Scientist: The target is a Mycobacteriales enoyl-CoA hydratase/isomerase family protein.

Target sequence: MRRSHRPRFPRRLLVARVQELFARILTFPLPTVAAVNGHAFGAGAMPAIAHVYRVMREDRGYYCLPEVDINIPFTLGMAALIQAELSPQTAVTAMTTGHRFGGPEALAAGLVDATAAEAEVLTSAVDRLTPLPGKNPGTLAAIKSTMYSAAAAALR

Starting minibinder: MKKYYEFKLQYKDSELPIPPINSEEEEKQVKELKEIAEEFAEFLDKNKDSGSPIILDIDEINIF

Modelled complex:
């Protein structure tokens, strides 16, 4: 009888909270970048995709969406997020094979925007954010909110 | 005002990224993911009006 056991936190509620978090990151009203300086797998990999820019360490770490290997389907929202950020072919490869992308391969596939040595990953990520000469920050925030509105809606 | 605000993200059970092999490991990852999500949401709330960009700094994050 299961009534005597302490209730576990339902996975469906956790997924909903995580998806809401991704929608918030995706539409965050300020510039965003992920500095991936090690392994990023599964639910750990998806926050990085929700950032507009991604920089990855070139000589260590894998970026991986392993759902197919662990028999977990992508939700509608998570699929929408991934397909908004990646080319169709890269999304197909990442989602249907569970392929583990190292830094150079992730760059070649357009999964990340740059690679850097370990000591330079964070500073390279910062460089992606700070020099937007001639751009109005408020206008950029509005454009970002519009361009991601459909994916954010699917996540909610 | 800072040039950016950083959220550091790290979680691993082993040196190699492997999926959980039993329900106890799955529950541990669920608990960690819940805590990370709550902390990151608070980080976003605190910084949404800061005027400075945010950076997600992933050292290692293996939550399957």
């Amino acid at each position: 009888m299961r009534r005597s056991h302490r209730p576990r936190f339902p996975r469906r509620l956790l997924v909903a909270r995580v998806q809401e978090l991704f929608a918030r990151i995706l539409t965050f009203p300020l510039p965003t970048v992920a500095a991936v300086n090690g392994h990023a797998f599964g639910a750990g990999a998806m926050p990085a995709i929700a950032h507009v820019y991604r920089v990855m360490r070139e000589d260590r770490g894998y970026y991986c969406l392993p759902e197919v290997d662990i028999n977990i389907p992508f939700t509608l929202g998570m699929a929408a997020l991934i397909q908004a950020e990646l080319s169709p072919q890269t999304a197909v490869t990442a989602m249907t094979t569970g392929h583990r992308f190292g830094g150079p391969e992730a760059l070649a596939a357009g999964l990340v925007d740059a690679t850097a040595a370990e000591a330079e990953v964070l500073t390279s990520a910062v460089d992606r954010l700070t020099p937007l000469p001639g751009k109005n920050p408020g206008t950029l925030a509005a454009i970002k909110s519009t361009m991601y509105s459909a994916a954010a809606a699917a996540l909610r | 005002m800072k040039k950016y605000y950083e959220f550091k993200l790290q979680y691993k059970d082993s040196e190699l990224p492997i999926p959980p092999i039993n329900s106890e490991e799955e529950e541990k990852q669920v608990k960690e993911l819940k805590e990370i999500a709550e902390e990151f949401a608070e980080f976003l709330d605190k910084n949404k009006d800061s005027g400075s960009p945010i950076i997600l700094d992933i050292d290692e994050i293996n939550i399957f």

Colleague: All structures and outcomes here are model predictions, not experimental results.

Scientist: The first step makes binder mutations D45E, K48M and P53K. What do the original residues touch?

Colleague: D45 forms a salt bridge with target R24, K48 rests on target F28, and P53 on target P31 and L129. The variant is a far poorer predicted binder, with no reliable placement. Losing proline's rigid ring may contribute.

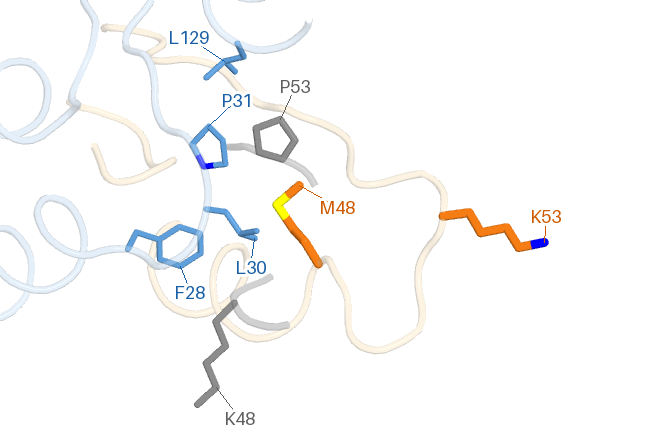
Binder P53K and K48M on the earlier pose near target F28, P31 and L129, with old side chains gray, new ones orange and target residues blue. In every panel, a dashed line is a polar contact in that particular model; the description keeps to bonds found in a majority of the models.

Scientist: What about P19T, L33Y and I54T?

Colleague: P19 touches target I70, helical L33 meets target L14, V18 and A43, and strand residue I54 lies against target F28 and T32. Binding is much less likely, by the model, and the pose is uncertain. All three add hydroxyls, which probably suit these largely nonpolar contacts poorly.

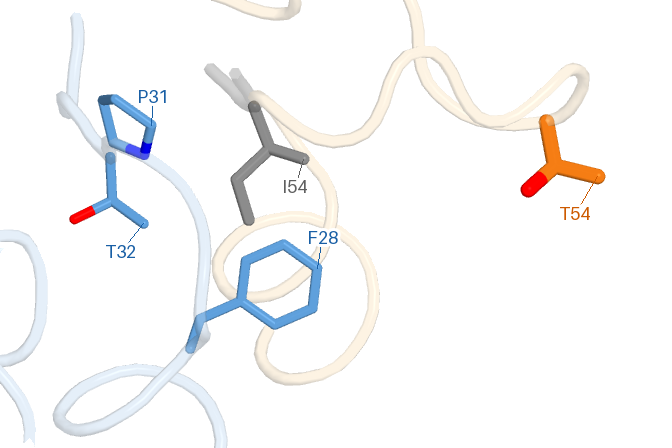
Binder I54T on the earlier pose, by target F28, P31 and T32.

Scientist: And L33R with S52N?

Colleague: L33 occupies that hydrophobic patch, while loop residue S52 grazes target L30. The pair is expected to hurt badly. No convincing complex emerges, plausibly because arginine puts a charge among nonpolar side chains.

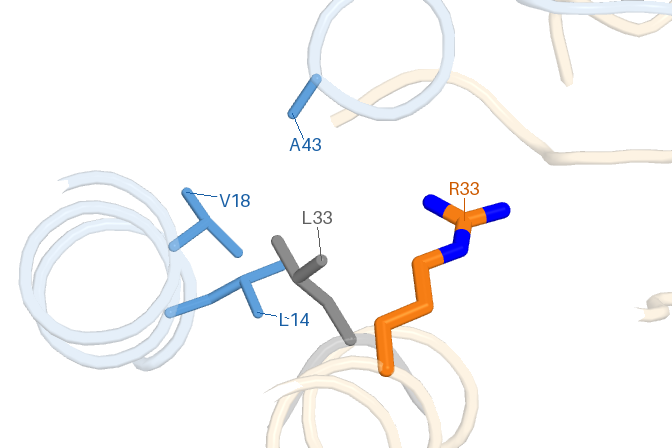
Binder L33R near target L14, V18 and A43.

Scientist: Next come D45W, I55N and F64I.

Colleague: D45 pairs with target R24, I55 contacts target V33, L122, A125, V126 and L129, and terminal F64 meets target F41, P66 and I70. Predicted binding is far weaker, with no dependable pose. Giving up a salt bridge, a hydrophobic strand residue and an aromatic ring could each matter.

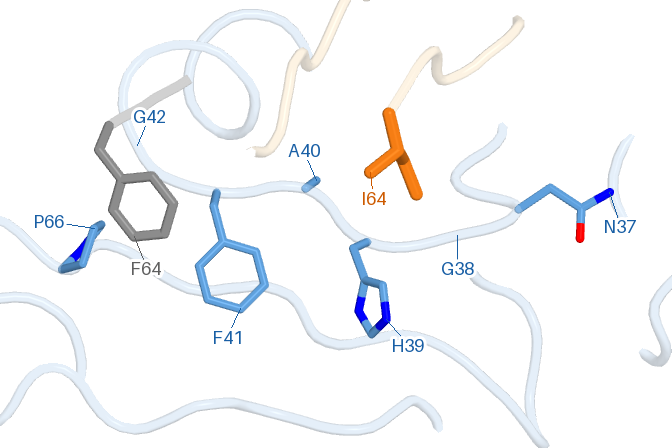
Binder F64I on the earlier pose, near target F41 and P66.

Scientist: How do Y4G and E27Q fare?

Colleague: Y4 leans on target V126, and E27 has no consistent partner. This variant is much less likely to bind, and the model cannot place it confidently. Glycine removes packing and might loosen the binder's fold.

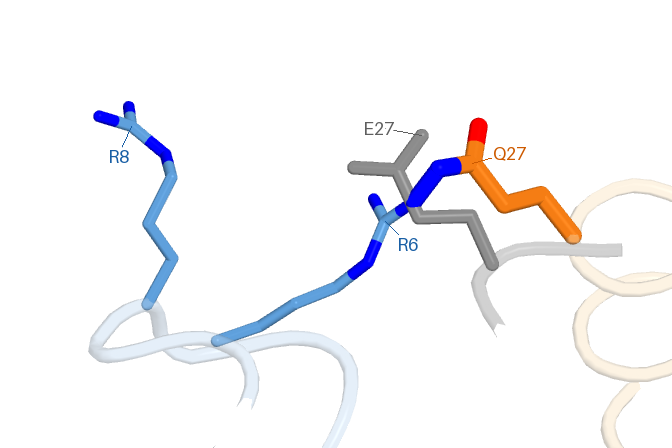
Binder E27Q with target R6 and R8.

Scientist: What happens with A37R and I58M?

Colleague: Helical A37 scarcely reaches target V18 and L21. I58 touches target V36 and makes backbone hydrogen bonds to target A35 and N37. Together the mutations give a better predicted binder, and both are carried forward. M58 keeps those contacts, while R37 lies against target R17, V18 and L21. Its long hydrocarbon stem may fill space that alanine leaves empty, outweighing the nearby like charge and binder E38's lost salt bridge with target R17. Neither mutation is isolated, though.

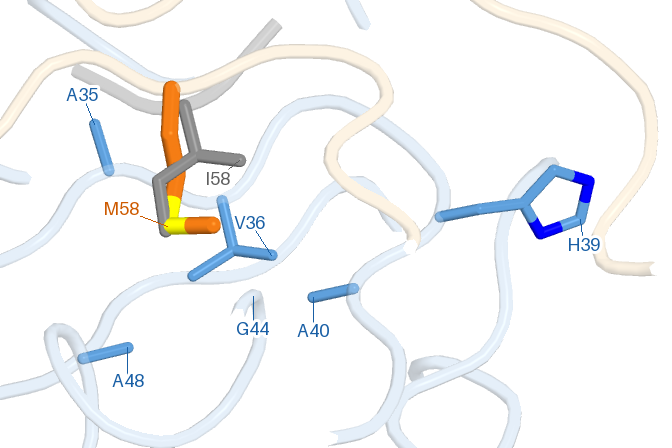
Binder I58M near target A35, V36 and A40.

Scientist: Building on that, what about I61L and F64L?

Colleague: In the binder's tail, I61 sits on target G44 and bonds to the backbone of target H39 and F41. F64 covers target F41, P66 and I70. The model predicts much weaker binding than for the best design so far. Both leucines retain those partners, so the contacts leave the drop largely unexplained.

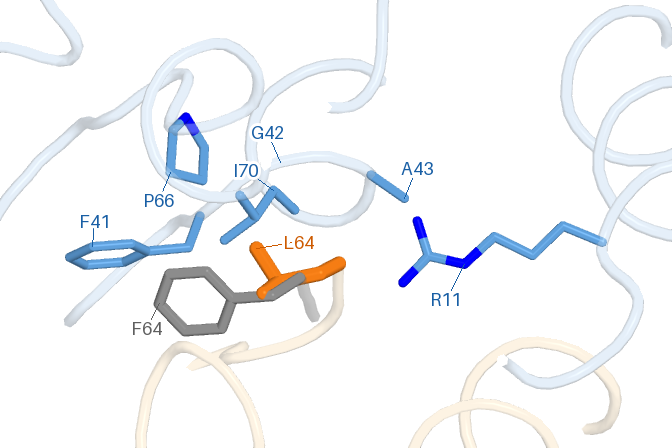
Binder F64L beside target F41, P66 and I70.

Scientist: And S52L, I55V and I61V?

Colleague: S52 brushes target F28 and L30, I55 now touches target V126 and L129, and I61 still sits on target G44. This combination is predicted to bind more tightly and becomes the best design so far. L52 only skims target L30, V55 meets target V33, and V61 preserves isoleucine's contacts. Valine's compact, beta-branched shape may suit an extended backbone, but the credit cannot be divided.

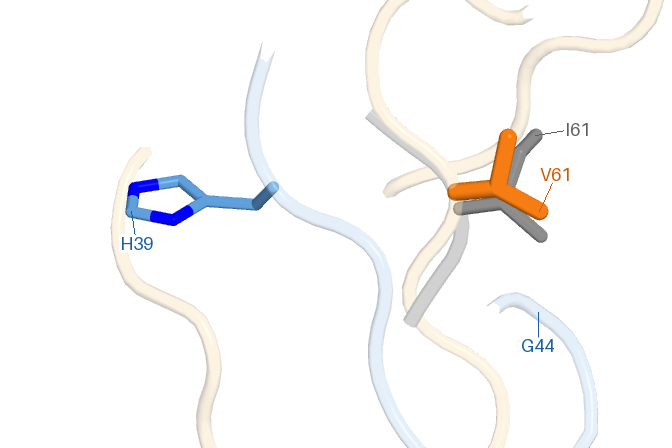
Binder I61V beside target H39 and G44.

Scientist: From there, what do G51Y, L56F and E60L do?

Colleague: G51 is just within reach of target L30, and strand residue L56 nestles against target A34, P47 and H51. E60 touches target G38 and H39 and forms a salt bridge with target R60. The changes are expected to hurt considerably. Y51 adds little, and F56 trades target A34 and P47 for T32. L60 loses the salt bridge and takes the backbone partners of binder V61, suggesting that the tail slips by one residue.

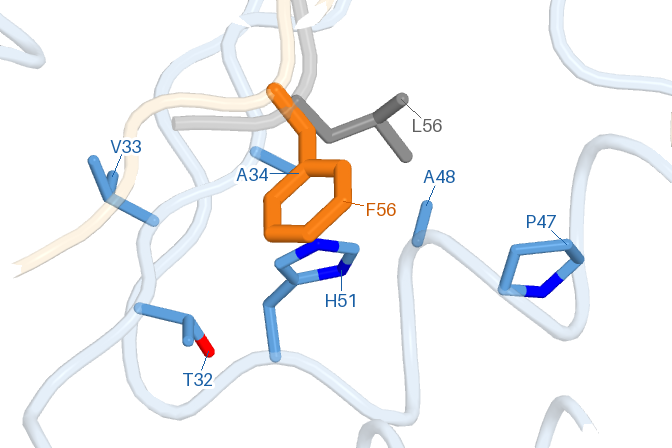
Binder L56F among target T32, A34, P47 and H51.

Scientist: What about V30T with E60Q?

Colleague: Helical V30 touches target R11, and E60 pairs with target R60. The result is a much poorer predicted binder. T30 has no steady contact. Q60 bonds to the backbone of target H39, while binder V61 and I63 lose backbone bonds to target H39 and F41, respectively. The negative charge may help keep the tail aligned.

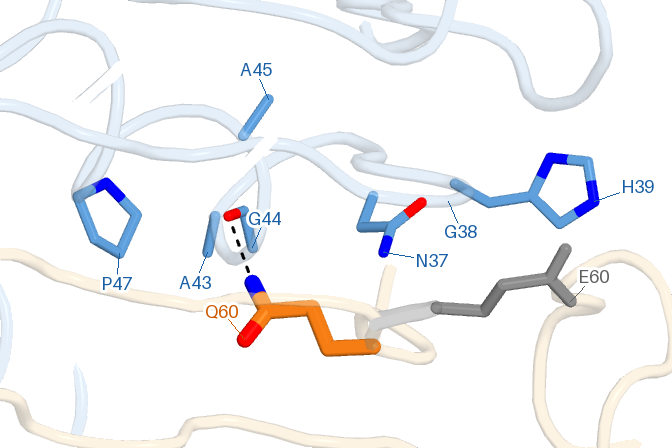
Binder E60Q near target G38, H39 and G44.

Scientist: Then P17S and I54T?

Colleague: Loop residue P17 rests on target H39 and F41. I54 contacts target F28 and T32, with backbone bonds to target P31 and V33. By the model, binding becomes far less likely. The binder shifts, S17 loses contact, and T54 retains only the backbone bonds. Lost nonpolar packing is a plausible cause.

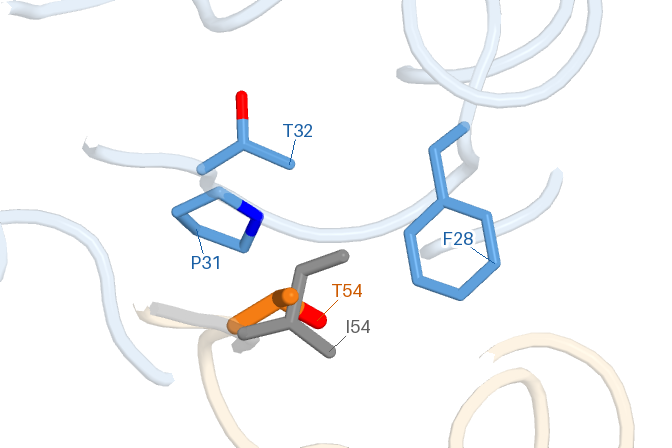
Binder I54T by target F28, P31 and T32.

Scientist: Suppose the pair is I54Q and E60N.

Colleague: These replace the isoleucine against target F28 and the glutamate facing target R60. Predicted binding weakens sharply, leaving no trustworthy pose. Neutral amides probably replace neither hydrophobic packing nor charge pairing well.

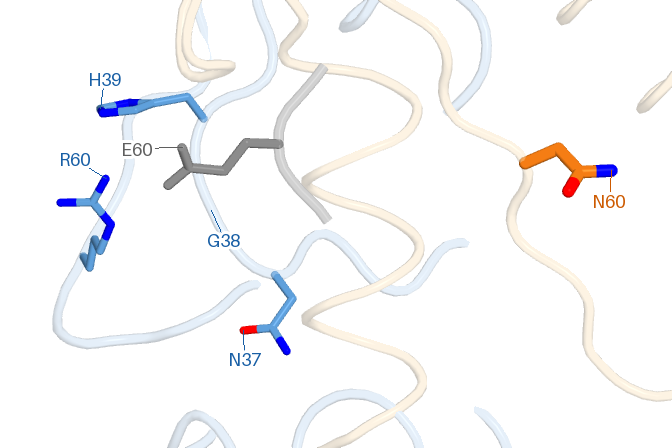
Binder E60N on the earlier pose, near target H39 and R60.

Scientist: How about L44F, M58Q and N62D?

Colleague: Helical L44 lies against target R24 and F28, M58 against target V36, and N62 against target F41. This is a far poorer predicted binder, without a settled position. Extra bulk at binder position 44 or polarity at 58 could be responsible.

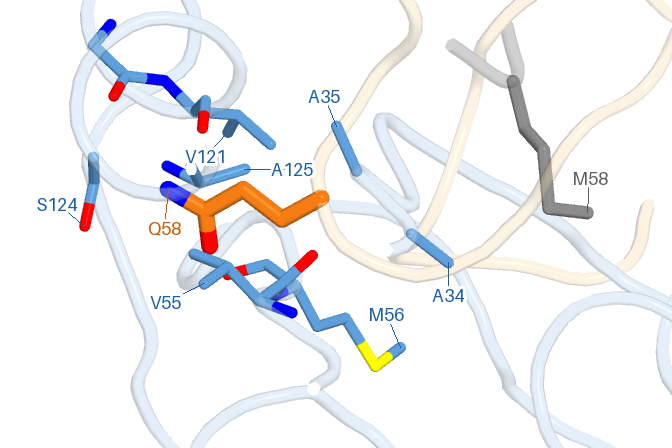
Binder M58Q on the earlier pose, with target A34 and A35.

Scientist: And I54T, D57I and I63L?

Colleague: I54 touches target F28 and T32, and D57 target L122. I63 rests on target A43 and bonds to the backbone of target F41 and A43. The set is expected to hurt. I57 and L63 keep their partners, with L63 adding target G44, but T54 loses target T32. That fits a preference for isoleucine there, without proving it.

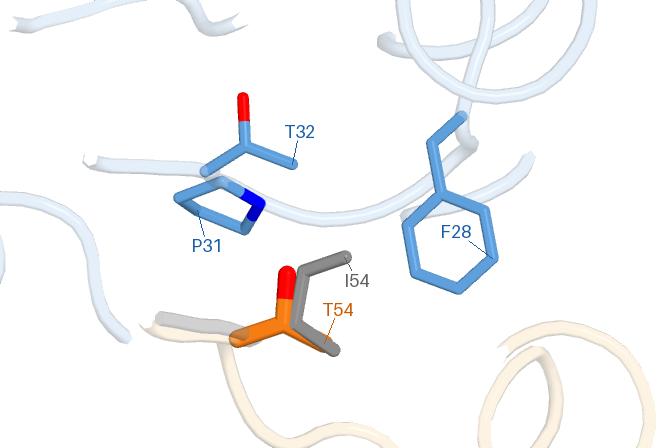
Binder I54T alongside target F28, P31 and T32.

Scientist: What follows from R37K, L44I and D57K?

Colleague: R37 spans target R17, V18 and L21, L44 meets target R24 and F28, and D57 meets target L122. The variant is predicted to bind much more weakly. I44 keeps its partners, but K37 loses target V18 while staying near the positive target R17, and K57 makes only glancing contacts. Thinner packing may explain the decline.

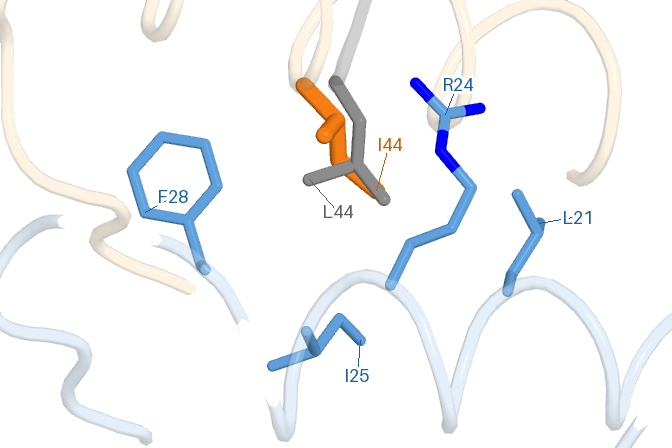
Binder L44I near target L21, R24, I25 and F28.

Scientist: And A41Q, D45S and L56I?

Colleague: A41's backbone and D45's side chain both engage target R24. L56 pairs with the target strand at V33 and A35. The model finds binding much less likely. The pose moves, Q41 and S45 lose contact, and I56 merely brushes target H39 and A40. Releasing target R24 may unseat the helix, though the strand mutation could also be responsible.

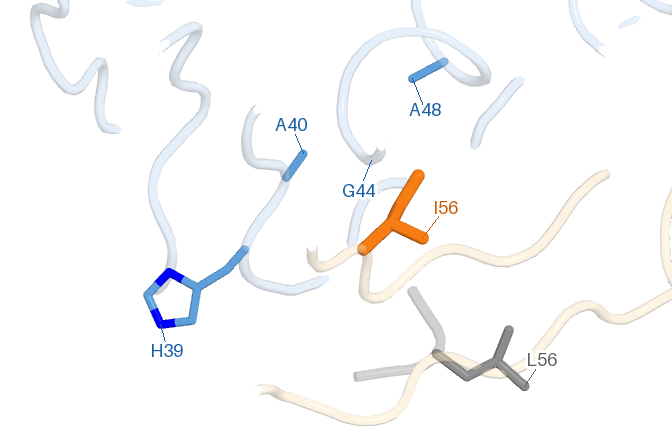
Binder L56I near target H39 and A40, with the old binder laid onto the new pose.

Scientist: Which design is best overall?

Colleague: The one carrying A37R, S52L, I55V, I58M and I61V. It is a far better predicted binder than the start, with a confidently modelled interface.

Final sequence: MKKYYEFKLQYKDSELPIPPINSEEEEKQVKELKEIREEFAEFLDKNKDSGLPIVLDMDEVNIF

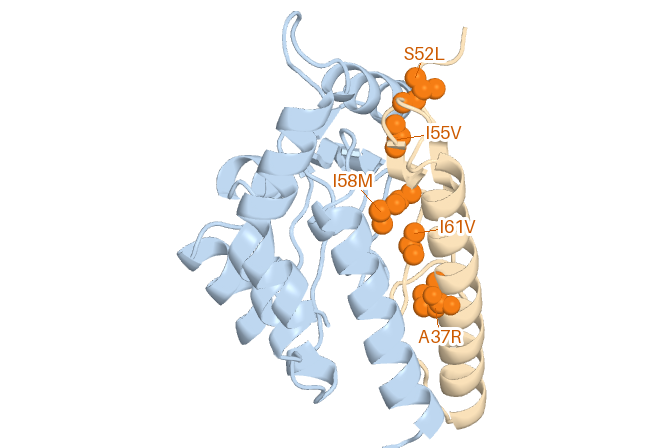
The final complex, with the target pale blue, the binder pale orange and changed side chains as orange spheres.

Scientist: So what does this target want?

Colleague: The predictions favor a binder strand and tail that hydrogen-bond along the target backbone from P31 to A43, with nonpolar side chains at binder I54, V55, L56, M58, V61 and I63. Binder P17 and F64 supply rings against target F41. On the binder's helix, they favor leucines at 33 and 44 and a long side chain such as R37 across target V18 and L21. Acidic D45 and E60 complement target R24 and R60.

Because the mutations come in groups, individual preferences remain inferences. The predictions argue against polar replacements at hydrophobic contacts, larger aromatics in place of those leucines, and neutralizing either acid. Even conservative swaps need care, as the variant with leucines at binder positions 61 and 64 shows.